Interviewer: A loop tryptophan stands out at this site on the target, a TPM domain-containing protein from Leptospira. The target sequence is: MSESTSRFSRFLTHLSASVTEFLVTPLGHAFEFNLLGKYFKKEDLKRIGEIVSESENLHRGEIRVAIETKLPLSQIWSGKSARDRALEMFSFLKIWDTEENTGILVYLLLAERKIVILADRGIYGKIGQRQLDEIAREIGEGFKTSEHRKSLAEGIRKLTEELRKHFPAGEKNPNELPDDPYLA

The starting design, a 90-residue minibinder, is: DDEDDEELLAFARRHRDDPVLDPVYRQLQKALAAAERGEDYIIGISVGDDSATVTIRPLDGKNEAERRRIRRLFKRFMDFYLYQVVVDWN

In silico complex, binder last:
């Protein structure tokens, strides 16, 4: 797909998501409709936060989840990719600010159906690229079958096990980052 | 400036996985975080054979060109520094 065609398709995807959320009718008042709700109920987000919190007791690393429904159309038009946005989130949420450079971001851009995992330098030489690719792929497979919370939770548990293996908690590990998913 | 950026990136390529890059990484992160908060910084780059230094200082005033340079440099530097995976579940 050419860059111009891809940018236009992204534009339509984000525009369609915005229009859909706006056009929920009174006849649909028994249905809760929004893009975030298609993927996660409030209970799901709470459960993800609990899993992250439980994980933090097992290792010296930090895991943060960020979920964004869509990008502003101006940013799509200017060519900002899901990766670019994840990097901005990584910096904005201070995931870089850990003693051993052990922050991990799991970023979801729902309108584009994209998962971005960013792992800091402390993890870089310990966890191979192959392992991160596999975790991300497995999350994506679960999203294809609508097992959104379950698949994200399992991905977090796999990241937790890699962190536990290489950066085990030796004593109470201070939580350097908030545990709940960041919703943009 | 563009030459300094390319020298830093070449240094990063030569020193992939080397802790010598940690101070560079932290300074670039600070610069980008400040830019995301709407603050303007100016960065200076010095590259030697076995070391590289990034200095930052706040700028009183706006500098869109420097903000764009910071974003561009950060994006290119992170290609060598973070593990990154993008998956589409379409």
């Amino acid at each position: 797909m050419s860059e111009s065609t891809s940018r236009f398709s992204r534009f339509l995807t984000h525009l369609s998501a915005s229009v859909t959320e706006f056009l929920v009718t009174p006849l649909g008042h028994a249905f809760e409709f929004n893009l975030l709700g298609k993927y996660f109920k409030k209970e799901d987000l709470k459960r993800i936060g609990e899993i992250v919190s439980e994980s933090e007791n097992l290792h010296r690393g930090e895991i943060r989840v960020a979920i964004e429904t869509k990008l502003p159309l101006s940013q799509i038009w200017s060519g900002k990719s899901a990766r670019d946005r994840a990097l901005e989130m990584f910096s904005f949420l201070k995931i870089w600010d850990t003693e051993e450079n052990t922050g991990i971001l799991v970023y979801l851009l729902l309108a584009e159906r994209k998962i971005v995992i960013l792992a800091d330098r402390g993890i870089y030489g310990k966890i191979g690229q192959r392992q991160l690719d596999e975790i991300a792929r497995e999350i994506g497979e679960g999203f294809k079958t609508s097992e959104h919370r379950k698949s994200l939770a399992e991905g977090i548990r796999k990241l937790t096990e890699e962190l536990r293996k290489h950066f085990p908690a030796g004593e109470k590990n201070p939580n350097e980052l908030p545990d709940d998913p960041y919703l943009a | 400036d563009d030459e300094d950026d390319e020298e830093l990136l070449a240094f990063a390529r030569r020193h992939r996985d080397d802790p010598v890059l940690d101070p560079v990484y932290r300074q670039l992160q600070k610069a980008l975080a400040a830019a995301e908060r709407g603050e303007d910084y100016i960065i200076g780059i010095s590259v030697g054979d076995d070391s590289a230094t990034v200095t930052i200082r706040p700028l009183d005033g706006k500098n869109e060109a420097e903000r764009r340079r910071i974003r561009r440099l950060f994006k290119r530097f992170m290609d060598f520094y973070l593990y990154q995976v993008v998956v589409d579940w379409n």

How do they meet?

Designer: Two binder helices lie near that tryptophan, target Trp96, while the binder's last strand pairs with target residues 113 to 119. Every structure and outcome here comes from computation, with no laboratory measurement behind it.

Interviewer: The first trial changes binder Leu82 to Glu. What happens?

Designer: It is predicted to bind far worse. In the loop before the pairing strand, leucine nestles against target Phe90, Leu118, Ala119 and Asp120. With glutamate, the binder cannot be placed reliably, probably because this largely greasy patch is a costly place for a charge. The start remains the incumbent, our best design so far.

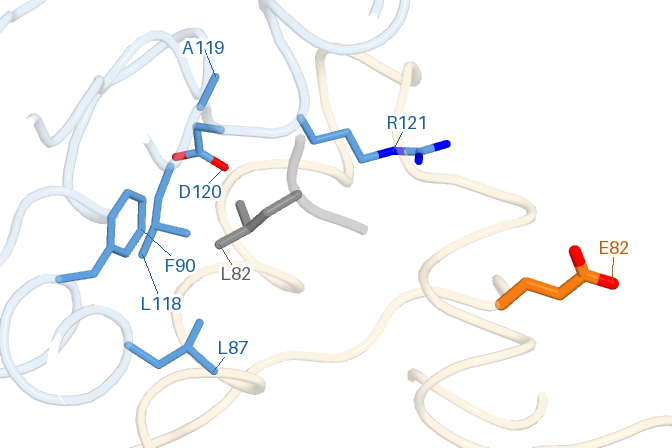
Binder Leu82 to Glu, overlaid on the earlier pose near target Phe90 and Leu118, with the old side chain gray, the new orange and target residues blue. Only one of the repeated predictions is pictured each time, with dashes for its possible hydrogen bonds; the text follows the consensus of the predictions, so the two can differ.

Interviewer: What about binder Tyr83 to Gly?

Designer: That is expected to be a far stronger binder, and becomes the incumbent. This strand position keeps its backbone hydrogen bond to target Ala119 but gives up contacts with target Tyr124, Ile127 and Leu132. Those losses don't explain a gain; perhaps the ring crowds the site, or glycine lets the backbone turn more easily.

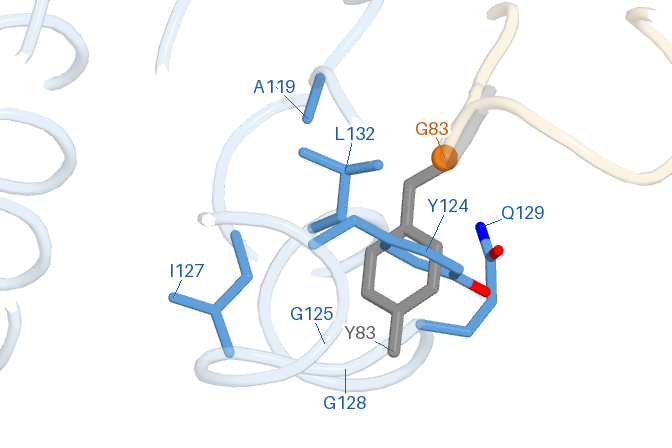
Binder Tyr83 to Gly, beside target Ala119, Tyr124, Ile127 and Leu132.

Interviewer: And binder Arg26 to Glu, Glu36 to Asn and Val85 to Gly together?

Designer: They are predicted to impair binding severely. Helix position 26 loses hydrogen bonds to target Thr98 and Asn101, and Asn36 only grazes target Glu88. Gly85 preserves strand pairing but loses valine's contacts with target Ile117, Leu132, Asp133 and Ala136. The blame cannot be divided.

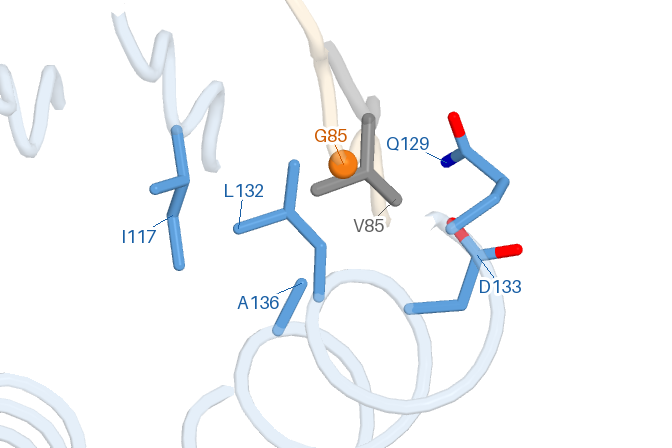
Binder Val85 to Gly, near target Ile117, Leu132 and Ala136.

Interviewer: How does binder Leu82 to Tyr fare?

Designer: It is expected to be a weaker binder. Leucine's contacts with target Phe90 and Asp120 disappear, and tyrosine merely brushes target Tyr124. The larger ring probably fits poorly in leucine's space.

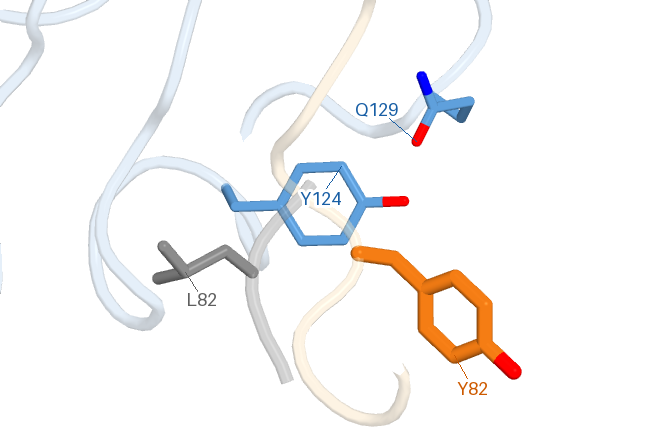
Binder Leu82 to Tyr, with the old binder overlaid on the new pose near target Tyr124 and Gln129.

Interviewer: Next come binder Arg16 to Trp, Arg26 to Phe and Val87 to Asp.

Designer: That variant is predicted to bind far worse, and its placement is uncertain. Phenylalanine cannot supply Arg26's hydrogen bonds to target Thr98 and Asn101, and aspartate puts a charge where valine meets target Ala136. Either could hurt, as could the change at loop position 16.

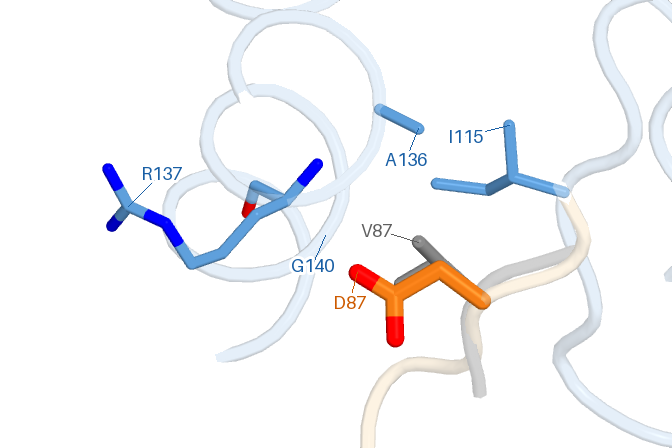
Binder Val87 to Asp, with target Ile115, Ala136 and Arg137.

Interviewer: What about binder Leu32 to Thr, Phe74 to Arg and Gln84 to Tyr?

Designer: Predicted binding is about the same, so the incumbent stays. Thr32 rests against target Ser91, Arg74 keeps the contact with target Leu87, and Tyr84 retains hydrogen bonds to target Arg83 and Gln129. The replacements seem to do much the same jobs.

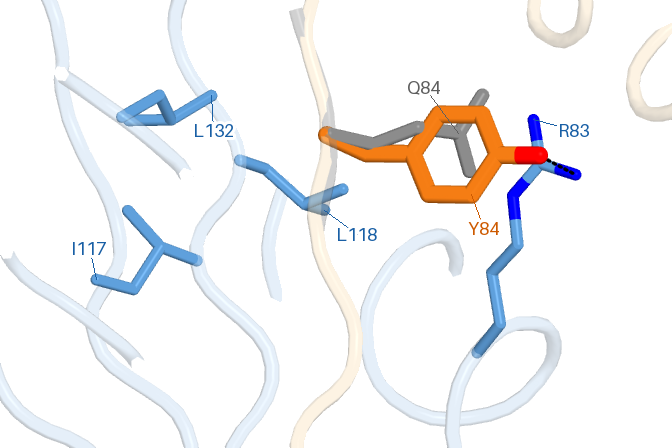
Binder Gln84 to Tyr, beside target Arg83 and Leu118.

Interviewer: And binder Tyr81 to Arg?

Designer: This change is predicted to impair binding. At the helix end, tyrosine lies against target Arg121. Arginine gains a hydrogen bond to target Asn101 and a salt bridge to target Asp120, but brings its positive charge close to Arg121. Losing the ring, perhaps with added repulsion, seems to outweigh those gains.

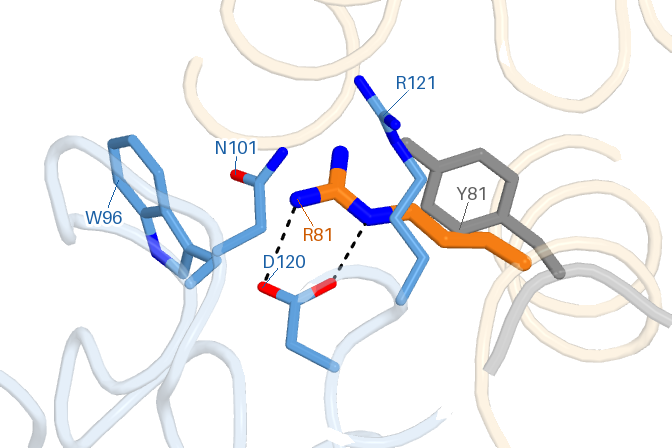
Binder Tyr81 to Arg, among target Asn101, Asp120 and Arg121.

Interviewer: What does binder Tyr25 to Asn do?

Designer: It is expected to bind about as well, and is not kept. This helix tyrosine contacts target Trp96 and hydrogen-bonds to target Asp120, whereas asparagine hardly reaches Trp96. Rearranged contacts around target Arg121 may compensate.

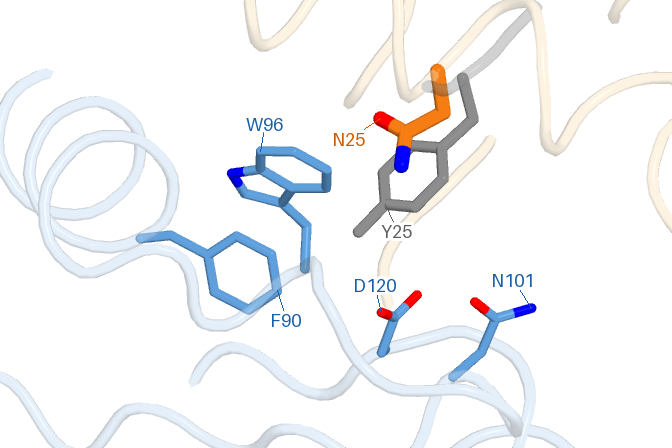
Binder Tyr25 to Asn, near target Trp96 and Asp120.

Interviewer: Suppose the binder takes Tyr25 to Glu, Phe74 to Trp and Lys75 to Met.

Designer: It is predicted to bind worse. Glu25 trades tyrosine's contacts for a salt bridge with target Arg121, and position 74 shifts from target Leu87 to Ser91 and Trp96. Uncharged Met75 cannot keep lysine's salt bridge to target Asp84. No single cause is isolated.

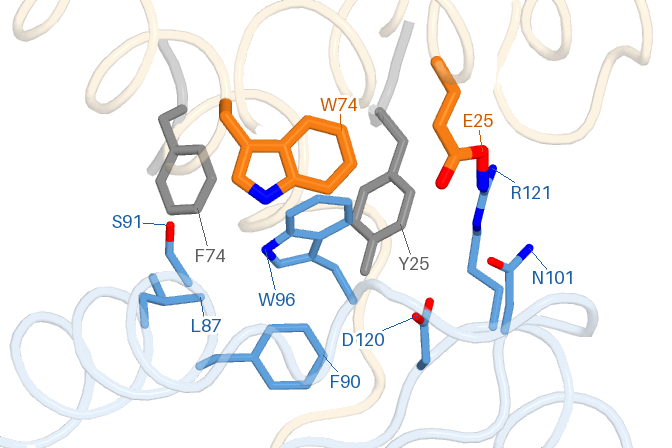
Binder Tyr25 to Glu and Phe74 to Trp, with target Leu87, Ser91, Trp96 and Arg121.

Interviewer: How about binder Tyr81 to Gln?

Designer: A weaker binder is expected. Glutamine still touches target Arg121, though nearby polar contacts shift. Since a neutral replacement also falls short, repulsion alone cannot explain this position. Tyrosine's flat ring may simply suit the target arginine better.

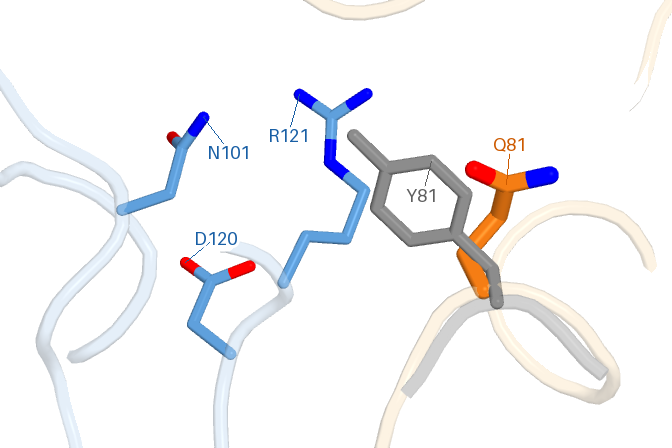
Binder Tyr81 to Gln, beside target Asn101, Asp120 and Arg121.

Interviewer: And binder Met78 to Leu?

Designer: It is predicted to bind better and becomes the incumbent, with Gly83 retained. This helix position moves its contact from target Leu87 to target Phe90. Branched, less flexible leucine may settle more readily against that ring, although polar contacts also shift elsewhere.

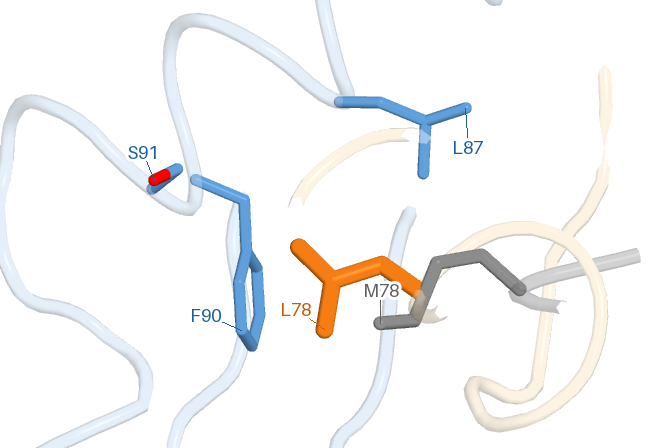
Binder Met78 to Leu, near target Leu87, Phe90 and Ser91.

Interviewer: The next trial is binder Phe80 to Gln.

Designer: Predicted binding is essentially unchanged, and the incumbent stands. Both side chains only skim target Arg121, so this helix position probably contributes little directly.

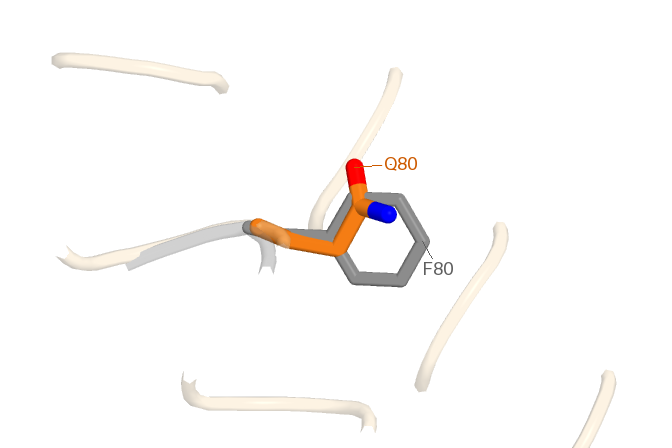
Binder Phe80 to Gln, with no target residue close enough to be drawn.

Interviewer: What of binder Val86 to Glu?

Designer: It is expected to bind similarly, so valine stays. On the strand, glutamate keeps the contact with target Val116, loses one with target Arg83 and forms a salt bridge with target Lys114. Such charge pairs often barely repay the cost of shedding water.

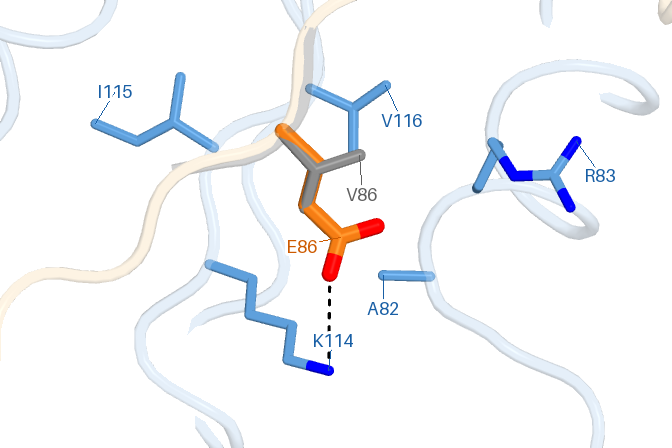
Binder Val86 to Glu, with target Arg83, Lys114 and Val116.

Interviewer: And binder Gly83 to Val?

Designer: That is predicted to impair binding. Valine keeps the backbone bond to target Ala119 and adds contacts with target Tyr124, Gln129 and Leu132, but binder Val85 loses its side-chain contact with target Ile117. As with tyrosine, bulk here may disturb how the strand sits.

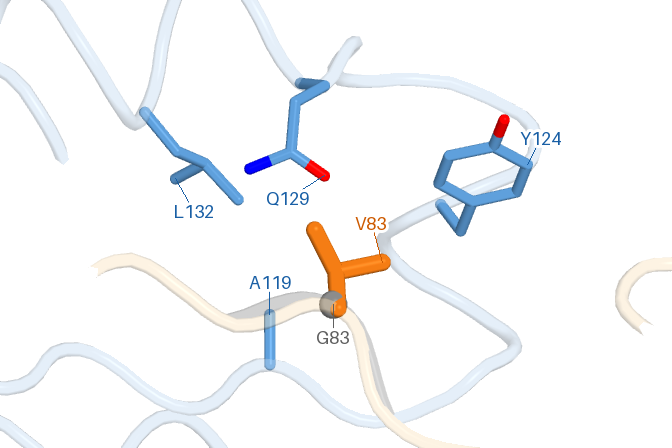
Binder Gly83 to Val, near target Ala119, Tyr124, Gln129 and Leu132.

Interviewer: What follows from binder Leu21 to Val, Tyr25 to Glu and Gln84 to Arg?

Designer: A far weaker binder is expected. Position 21 loses its faint contact with target Arg121, and Glu25 pairs with that arginine while abandoning target Asn101 and Asp120. Arg84 brings positive charge beside target Arg83. Repulsion is plausible, but both trials containing Glu25 fare poorly, so the cause stays open.

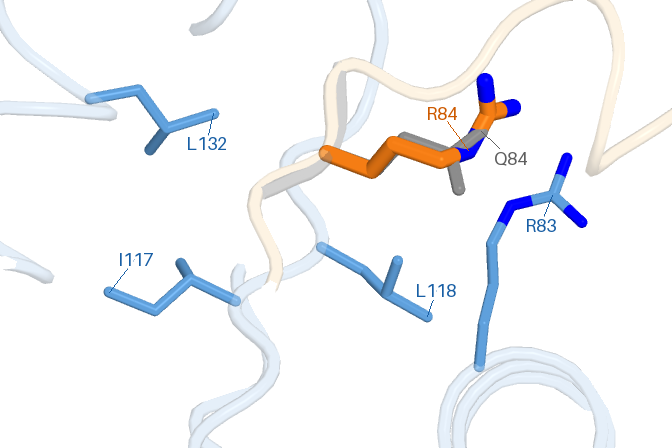
Binder Gln84 to Arg, beside target Arg83 and Leu118.

Interviewer: And binder Gln29 to Lys, Phe80 to Ile and Asp88 to Leu?

Designer: Together they are predicted to improve binding, and all enter the incumbent. From its helix, Lys29 keeps the contacts with target Trp96 and adds a hydrogen bond to target Asn101. Leu88 lies against target Arg113, which aspartate scarcely reaches, while Ile80 stays peripheral. The new contacts may help, but no change earns separate credit.

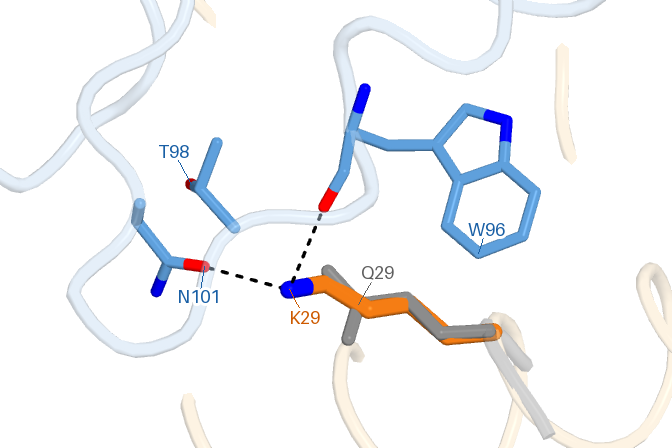
Binder Gln29 to Lys, with target Trp96, Thr98 and Asn101.

Interviewer: What about binder Ala33 to Leu, Leu82 to Pro and Gly83 to Ala?

Designer: That combination is predicted to bind far worse. Leu33 reaches target Trp96, but Pro82 loses leucine's hold on target Phe90 and Leu118, and Ala83 lacks the backbone bond to target Ala119. Proline's rigidity and the loss of glycine may together distort the entry to the strand.

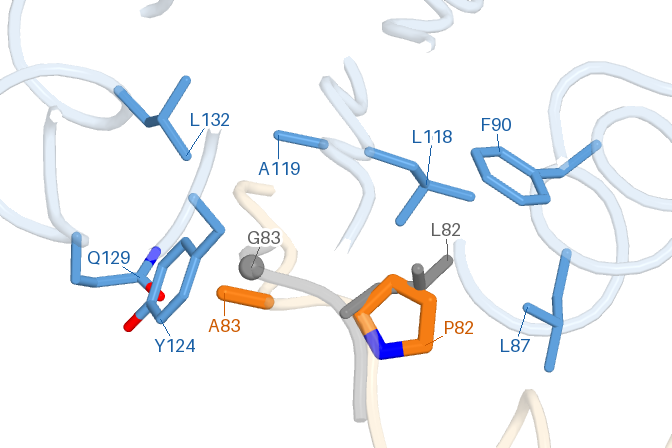
Binder Leu82 to Pro and Gly83 to Ala, near target Phe90, Leu118, Ala119 and Tyr124.

Interviewer: Which design comes out best overall?

Designer: The one carrying Tyr83 to Gly, Met78 to Leu, Gln29 to Lys, Phe80 to Ile and Asp88 to Leu. It is predicted to bind far better than the start, with a confidently modelled interface. Its sequence is: DDEDDEELLAFARRHRDDPVLDPVYRQLKKALAAAERGEDYIIGISVGDDSATVTIRPLDGKNEAERRRIRRLFKRFLDIYLGQVVVLWN

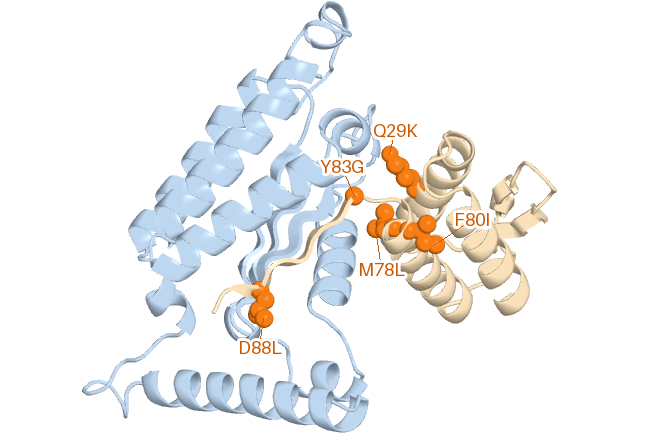
The whole final complex, with the target pale blue, the binder pale orange and side chains that differ from the start as orange spheres.

Interviewer: So what does this target want from a binder?

Designer: The predictions favor a strand whose positions 83, 85, 87 and 89 make backbone bonds with target Ala119, Ile117, Ile115 and Arg113. They favor glycine at 83, and the best design keeps valines at 85 and 87 against the target helix bearing Ala136. Binder Trp89 lies among target Tyr39, Leu110 and Phe143, though no trial varies it.

Before the strand, they favor leucines at 78 and 82 against target Phe90, and tyrosine at 81 against target Arg121. Binder Lys29, Ile80 and Leu88 are supported only as a group, while positions 80 and 86 each tolerate a polar replacement.

They disfavor bulk at binder position 83, a charge or large ring at 82, and losing the ring at 81. Combined changes also caution, less directly, against proline at 82, stripping or charging the valines at 85 and 87, replacing binder Arg26, and putting positive charge beside target Arg83. Here, a well-seated strand appears to matter more than extra contacts.